Client: The target is RNA polymerase subunit sigma-70 from Bacillota, possibly just one domain: MRKVDKGVIKDEKSIIKDDLIAQLAIKGATQKFYISLVDDYVSLWQIKNNLIEDIEKRGVSVEYNNGGGQKGYKKNDSIAELNKTNAQMLKILSELGLRGADIKSCDIDDEL

The starting nanobody, numbered sequentially: QVQLQESGGGLVQAGGSLRLSCAASGSIENIILMGWYRQAPGKEREFVAGILVYRSPYYADSVKGRFTISRDNDTVYLQMNSLKPEDTAVYYCAAGKRGASNDNDVTFYWGQGTQVTVSS

Modelled complex:
């Protein structure tokens, strides 16, 4: 078994973090403030997944009560928060000049 | 604590090929990057090619299509084809090791370097 992989945390969050840190190391951009933006990205990635789970559970329309017994349906607030979260994640990647997703996707093209 | 042993440099004519090797030993846990950098006289050290744990290899634009990095266990290879005089440099093997858990620090370990000289 390859010792290079020993000690790497297997959860997806840690994999993303190690990938982003390795990309920064390739660029020579290892100052602490760049590394702290990686932590921000990973935190937002977790929030994004939680919002996606909420949308899958409750759907895109949720019931609300107007406080006077009136019923209606409105968009799940998680949709707007998901869009905001995704936009911030993209801004962080752009600020760092990094690729954020798997290389099988359009990650490289998104940098352009 | 990581030792990197390089080999394979030398003198070659333009258009020729060389293959560099780098064996890693010691405390190699938490290495997240292995690769090659180079430094020509009077210039800063620059990235050439790297293997990340979770991605396909990554290359500097100046070597794409000519150089291929590969890995077999704890040894990393750089196959350099279609060499140009501009590729003349000392080539360094590098390993980036992530620190303990809270830790965004990466410590770089370097080999001693191997000279590659490409004559016209």
């Amino acid at each position: 078994m390859r010792k290079v992989d020993k000690g790497v945390i297997k959860d997806e969050k840690s994999i993303i973090k190690d990938d982003l840190i390795a990309q920064l190391a390739i660029k020579g951009a290892t100052q602490k403030f760049y590394i702290s933006l990686v932590d921000d990205y990973v935190s937002l990635w977790q929030i994004k997944n939680n919002l996606i789970e909420d949308i899958e559970k409750r759907g895109v329309s949720v019931e609300y009560n107007n406080g006077g017994g009136q019923k209606g349906y409105k968009k799940n607030d998680s949709i707007a928060e998901l869009n905001k979260t995704n936009a911030q994640m993209l801004k962080i990647l752009s600020e760092l000049g990094l690729r954020g997703a798997d290389i099988k996707s359009c990650d490289i093209d998104d940098e352009l | 604590q990581v030792q990197l042993q390089e080999s394979g440099g030398g003198l070659v004519q333009a258009g020729g090929s060389l293959r560099l090797s780098c064996a890693a030993s010691g405390s190699i846990e938490n290495i997240i990057l292995m690769g090659w950098y180079r430094q020509a006289p009077g210039k800063e050290r620059e990235f050439v090619a790297g293997i990340l744990v979770y991605r396909s290899p990554y290359y500097a634009d100046s070597v794409k299509g000519r150089f291929t990095i590969s890995r077999d266990n704890d040894t990393v290879y750089l196959q350099m084809n279609s060499l140009k005089p501009e590729d003349t440099a000392v080539y360094y093997c590098a390993a980036g090791k992530r620190g303990a858990s809270n830790d965004n620090d990466v410590t770089f370990y370097w080999g001693q370097g191997t000279q590659v000289t490409v004559s016209s």

Consultant: All structures and binding changes here are computed predictions, unconfirmed by measurement.

Client: Assume p.Leu33Ile in CDR1 and p.Arg98Ser and p.Asn104Val in CDR3 are introduced. Is binding predicted to drop?

Consultant: Yes, it's predicted to drop. Neither this variant nor the start docks reliably, so contacts can't explain why. We keep the start.

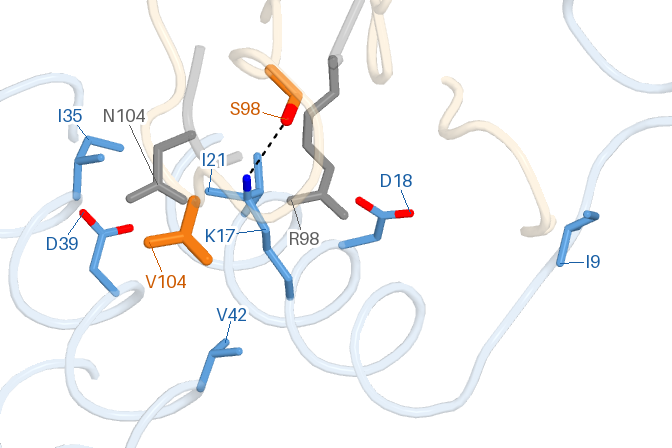
Binder replacements p.Asn104Val and p.Arg98Ser near target Lys17, Asp18 and Ile35, with old side chains gray, new ones orange and target residues blue. The close-ups each come from a single predicted structure, whose polar contacts are dashed; some don't hold up in repeat predictions, and the text doesn't count them.

Client: How would p.Asn30Ser in CDR1, p.Leu52Thr in CDR2 and p.Asp105Glu in CDR3 change the interaction?

Consultant: They're predicted to strengthen it. A credible pose emerges, with Thr52 grazing target Asp19 and Ala22, while Ser30 and Glu105 make no lasting contact. The trial can't separate their contributions, and all three carry forward.

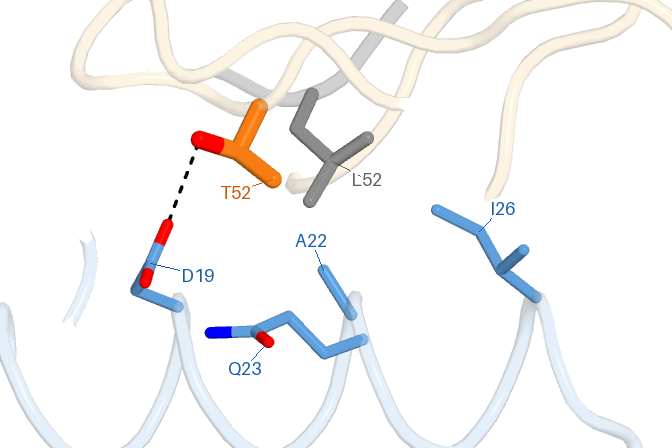
Replacement p.Leu52Thr near target Asp19 and Ala22.

Client: Can you tell me how binding shifts, if at all, with p.Thr52Tyr, p.Tyr54Phe and p.Arg55Phe in CDR2?

Consultant: It's predicted to fall sharply. Previously Tyr54 rested against target Ile15 and Arg55 had no stable partner; now the pose is uncertain. A ring at 52 may crowd the target helix, though any of the three could be responsible.

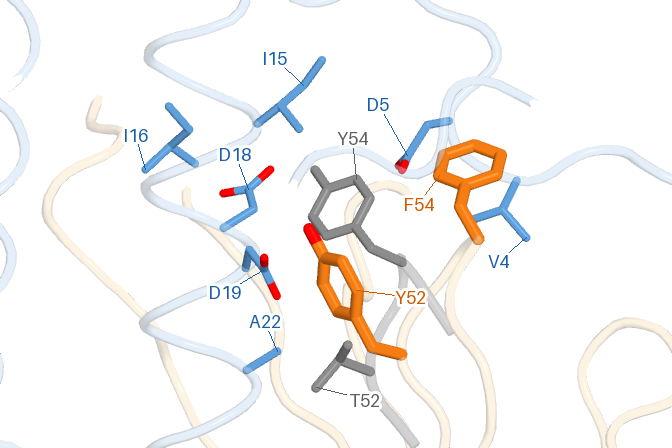
Replacements p.Tyr54Phe and p.Thr52Tyr near target Ile15, Asp19 and Ala22.

Client: Could p.Phe108Leu in CDR3 weaken the interaction?

Consultant: Unlikely; predicted binding stays similar. Phe108 sits against target Ala25, which leucine only brushes. The pose moves, letting binder Asn104 hydrogen-bond to target Asp39 but bringing binder Arg98 near the like-charged target Lys10. These effects may cancel, and Phe108 stays.

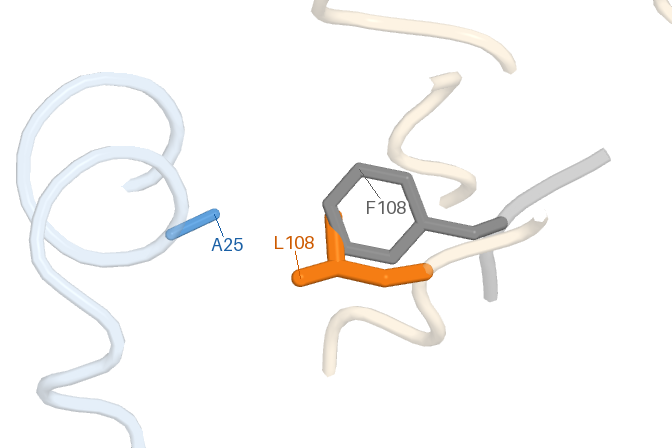
Replacement p.Phe108Leu beside target Ala25.

Client: Weaker or stronger: the binder with p.Thr52Lys, p.Ser56Leu and p.Tyr58Asn in CDR2?

Consultant: Much weaker, by prediction, with no dependable pose. In the best design so far, Ser56 skims target Asp19 and Ile103, while Tyr58 hydrogen-bonds to target Gln23 and lies against it and Ile26. Losing that ring or lengthening residue 52 could each be costly.

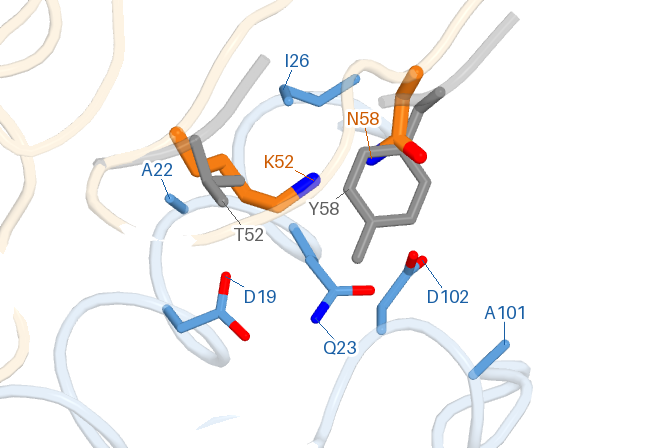
Replacements p.Thr52Lys and p.Tyr58Asn near target Asp19, Gln23 and Ile26.

Client: Assume p.Pro57Leu is introduced in CDR2. Is binding predicted to drop?

Consultant: No, it's predicted to stay level. The pose adjusts, but neither residue holds a target contact, so there seems little to gain or lose. Pro57 stays.

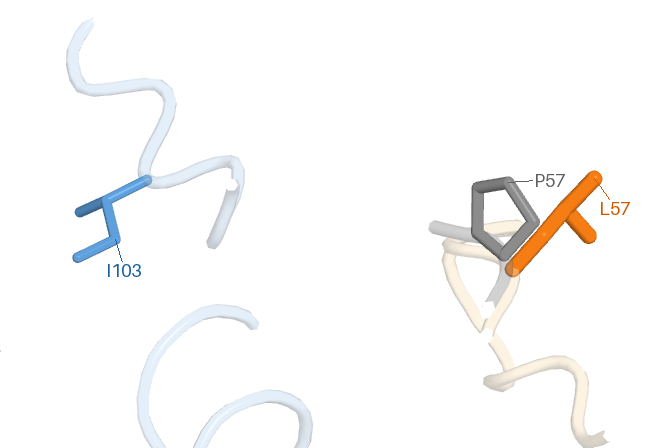
Replacement p.Pro57Leu near target Ile103.

Client: How would p.Phe108His in CDR3 change the interaction?

Consultant: It likely wouldn't, according to the prediction. The pose shifts, and histidine, like leucine, meets target Ala25 more lightly than phenylalanine does. That contact seems tolerant; we keep Phe108.

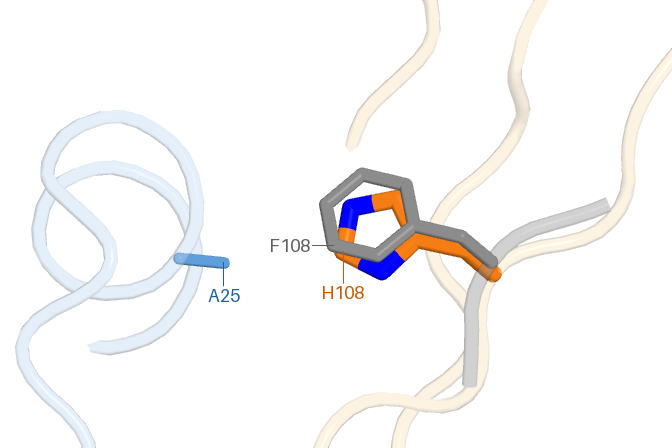
Replacement p.Phe108His beside target Ala25.

Client: Can you tell me how binding shifts with p.Leu33Phe, p.Ser56Phe and p.Phe108Gly, one in each CDR?

Consultant: Predicted binding shifts downward, and the docking becomes unreliable. Leu33 nestled against target Ile26, Ser56 lay by target Asp19, and Phe108 covered target Ala25. Two new rings may crowd the interface while glycine strips away a contact, but the causes are entangled.

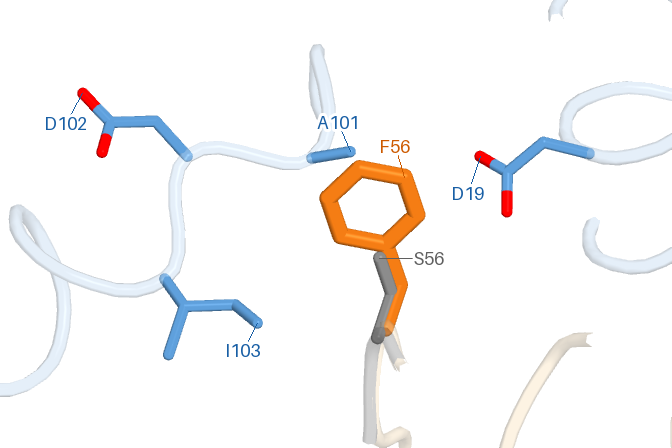
Replacement p.Ser56Phe, overlaid on the earlier pose, near target Asp19 and Ile103.

Client: Could p.Tyr54Ser in CDR2 weaken the interaction?

Consultant: Unlikely; it's predicted to strengthen it. Tyrosine leaned on target Ile15, whereas in the adjusted pose serine hydrogen-bonds to target Asp19 through both backbone and side chain. A small residue probably lets the loop approach that carboxylate. This becomes the best design so far.

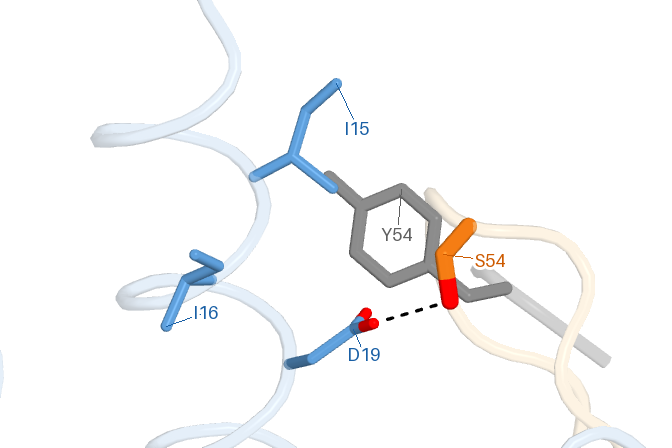
Replacement p.Tyr54Ser near target Ile15 and Asp19.

Client: Weaker or stronger: the binder with p.Ser54Thr, p.Ser56Gln and p.Tyr58Gly in CDR2?

Consultant: Far weaker, the prediction says, with no trustworthy pose. Ser54 and Ser56 both met target Asp19. Threonine retains a hydroxyl, but glycine cannot reproduce Tyr58's contacts with target Gln23 and Ile26, making that loss a plausible, unproven cause.

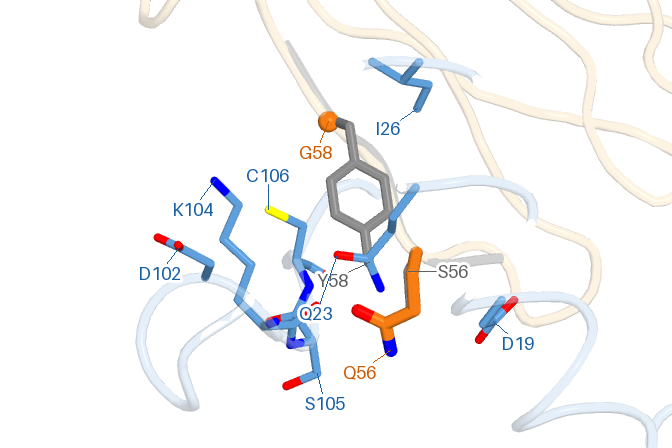
Replacements p.Tyr58Gly and p.Ser56Gln, overlaid on the earlier pose, near target Asp19, Gln23 and Ile26.

Client: Assume p.Asp103Gly is introduced in CDR3. Is binding predicted to drop?

Consultant: No, it's predicted to hold level. Although the pose moves, neither residue engages the target consistently, which may explain the indifference. Asp103 stays.

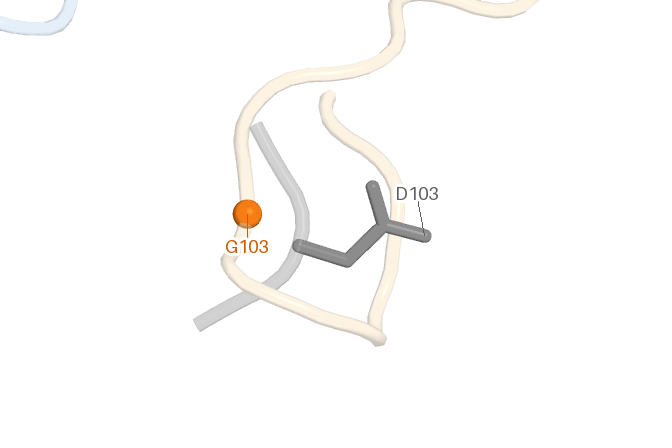
Replacement p.Asp103Gly, with no target residue close enough to draw.

Client: How would p.Arg55Gly and p.Pro57Leu in CDR2, with p.Asn104Tyr in CDR3, change the interaction?

Consultant: The prediction shows little change. Tyr104 keeps asparagine's hydrogen bonds to target Lys17 and Asp39 and its contacts with Ile21 and Ile35, and also reaches Val38. In the shifted pose, binder Asp103 forms a salt bridge with target Lys17. However, Leu57 loses proline's contact with target Cys106, and position 55 stays unengaged. The added contacts bring no net benefit, so none of these is kept.

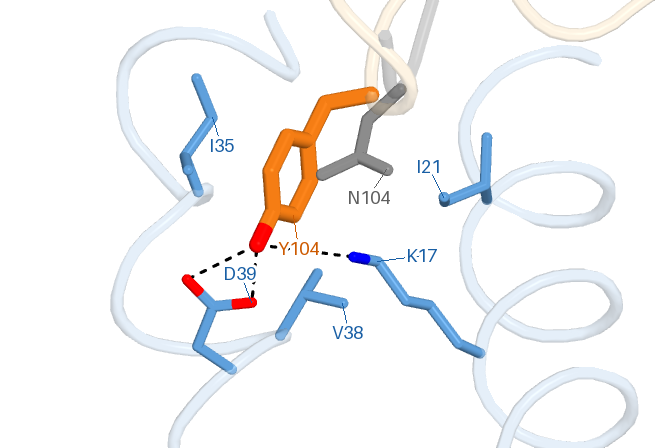
Replacement p.Asn104Tyr among target Lys17, Ile21, Ile35, Val38 and Asp39.

Client: Can you tell me how binding shifts with p.Arg55Lys and p.Pro57Arg in CDR2 and p.Arg98Lys in CDR3?

Consultant: Predicted binding hardly shifts, though the pose does. Arg57 trades target Cys106 for Asp109, which Lys55 just reaches. Lys98 preserves arginine's salt bridge to target Asp18 without its close approach to target Lys17. Rearranging these positive charges seems to offer little, so we leave them out.

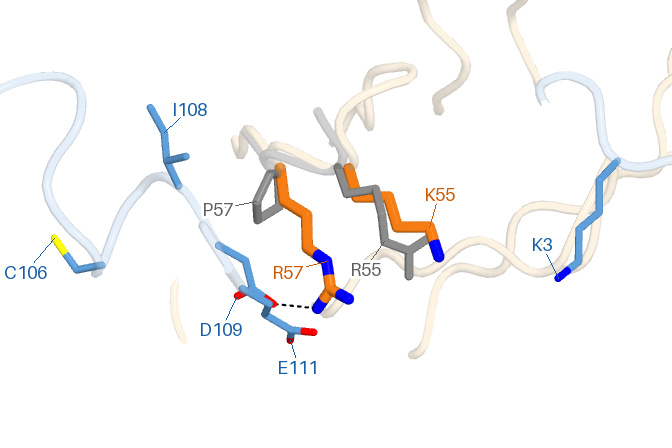
Replacements p.Pro57Arg and p.Arg55Lys near target Cys106 and Asp109.

Client: Could p.Arg98Phe in CDR3 weaken the interaction?

Consultant: Unlikely; it should strengthen predicted binding. Arginine paired with target Asp18 but sat near the positive Lys17. Phenylalanine instead lies against target Lys17, Ile21 and Ile35, suggesting that covering this largely hydrophobic patch outweighs the salt bridge. As the pose moves, binder Val53 meets target Asp18, binder Val106 meets target Thr30, and binder Asn104 leaves target Ile21. Phe98 carries forward.

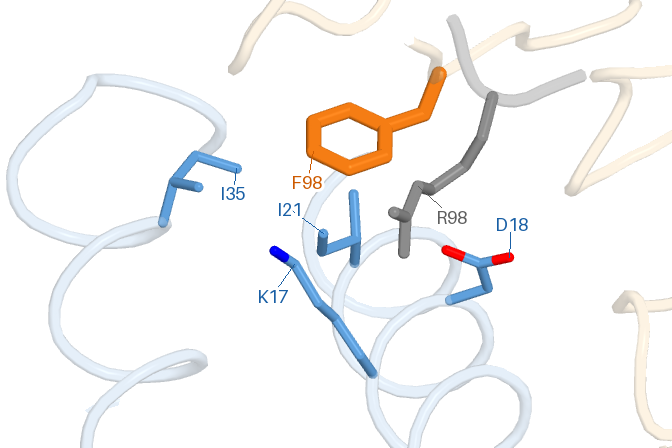
Replacement p.Arg98Phe among target Lys17, Asp18, Ile21 and Ile35.

Client: Weaker or stronger: the binder with p.Gly96Phe, p.Asn104Tyr and p.Val106Gln in CDR3?

Consultant: Stronger, by prediction. Phe96 covers target Ala25, where glycine made no contact. Tyr104 rests on target Lys32 and Ile35; asparagine only grazed the latter. Gln106 gives up valine's contact with target Ala25 but adds hydrogen bonds to the backbone and side chain of target Thr30. With the pose shifting, binder Leu33 takes over target Ala22 from Thr52, and Phe98 leaves target Lys17. All three carry forward, with none individually credited.

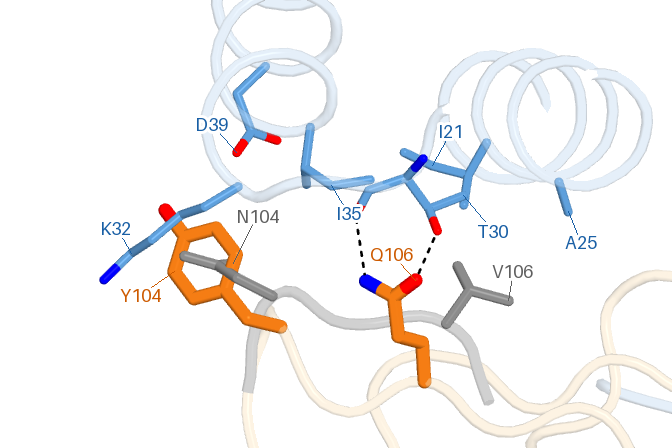
Replacements p.Val106Gln and p.Asn104Tyr near target Thr30, Lys32 and Ile35.

Client: Assume p.Thr52Tyr alone is introduced in CDR2. Is binding predicted to drop?

Consultant: Yes, it's predicted to drop steeply. Thr52 by now sits against target Asp19 and hydrogen-bonds to it; with tyrosine, no convincing pose remains. This trial isolates the replacement and suggests the site lacks room for a ring.

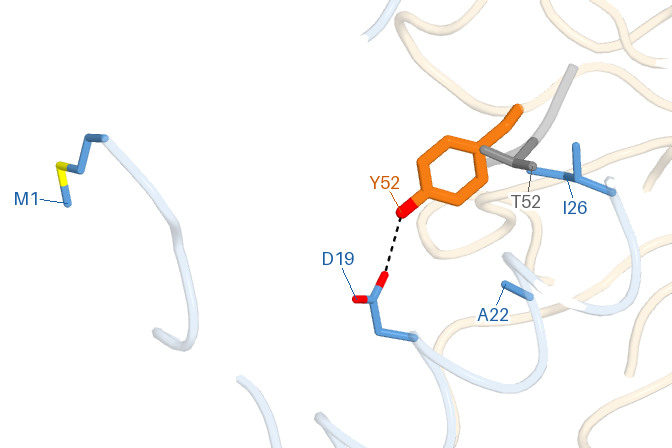
Replacement p.Thr52Tyr near target Asp19 and Ala22.

Client: How would p.Thr52Tyr, p.Pro57Thr and p.Tyr58Lys in CDR2 change the interaction?

Consultant: They're predicted to weaken it greatly, leaving the pose unresolved. Pro57 brushed target Arg99, while Tyr58 hydrogen-bonded to target Gln23 and Arg99 and lay against both and Ile26. Lysine might repel that arginine, but Tyr52 alone could account for the loss.

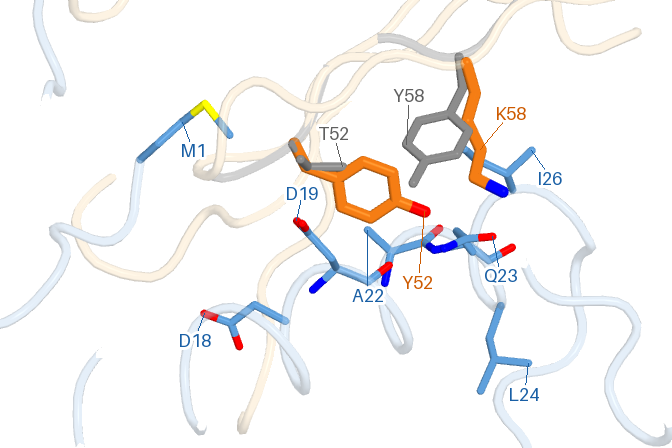
Replacements p.Tyr58Lys and p.Thr52Tyr, overlaid on the earlier pose, near target Asp19, Gln23 and Ile26.

Client: Which design comes out best overall?

Consultant: The one combining p.Asn30Ser, p.Leu52Thr, p.Tyr54Ser, p.Gly96Phe, p.Arg98Phe, p.Asn104Tyr, p.Asp105Glu and p.Val106Gln. It's predicted to bind far better than the start, with moderate confidence in the interface.

Its sequence is: QVQLQESGGGLVQAGGSLRLSCAASGSIESIILMGWYRQAPGKEREFVAGITVSRSPYYADSVKGRFTISRDNDTVYLQMNSLKPEDTAVYYCAAFKFGASNDYEQTFYWGQGTQVTVSS

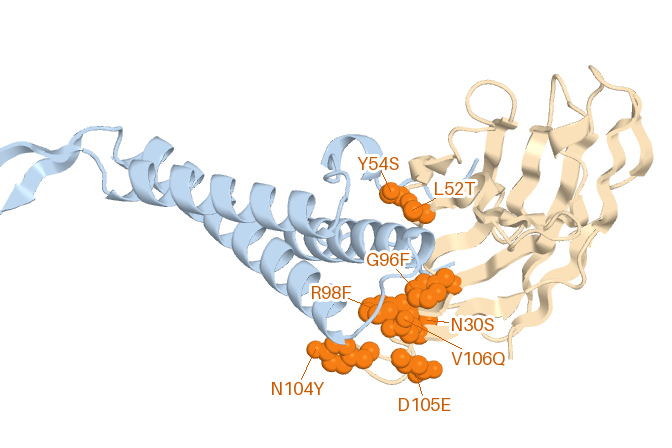
The final complex, with the target pale blue, the binder pale orange and side chains differing from the start as orange spheres.

Client: What does this target want from a binder?

Consultant: The predictions favor small hydroxyl side chains at binder 52 and 54, hydrogen-bonding to target Asp19, and tyrosine at 58 against target Gln23, Ile26 and Arg99. Binder Ile32, Leu33 and framework Phe47 supply hydrophobic cover along target Ile21, Ala22 and Ile26.

In CDR3, they favor phenylalanine over a positive charge at 98, facing target Ile21 and Ile35. As a group, they also favor Phe96 on target Ala25, Tyr104 on target Lys32 and Ile35, and Gln106 hydrogen-bonding to target Thr30. Binder 55, 57, 103 and 108 tolerate some substitutions without predicted gain.

Avoid bulk at 52, especially tyrosine, and be wary of replacing Tyr58, although it was only ever changed alongside other residues.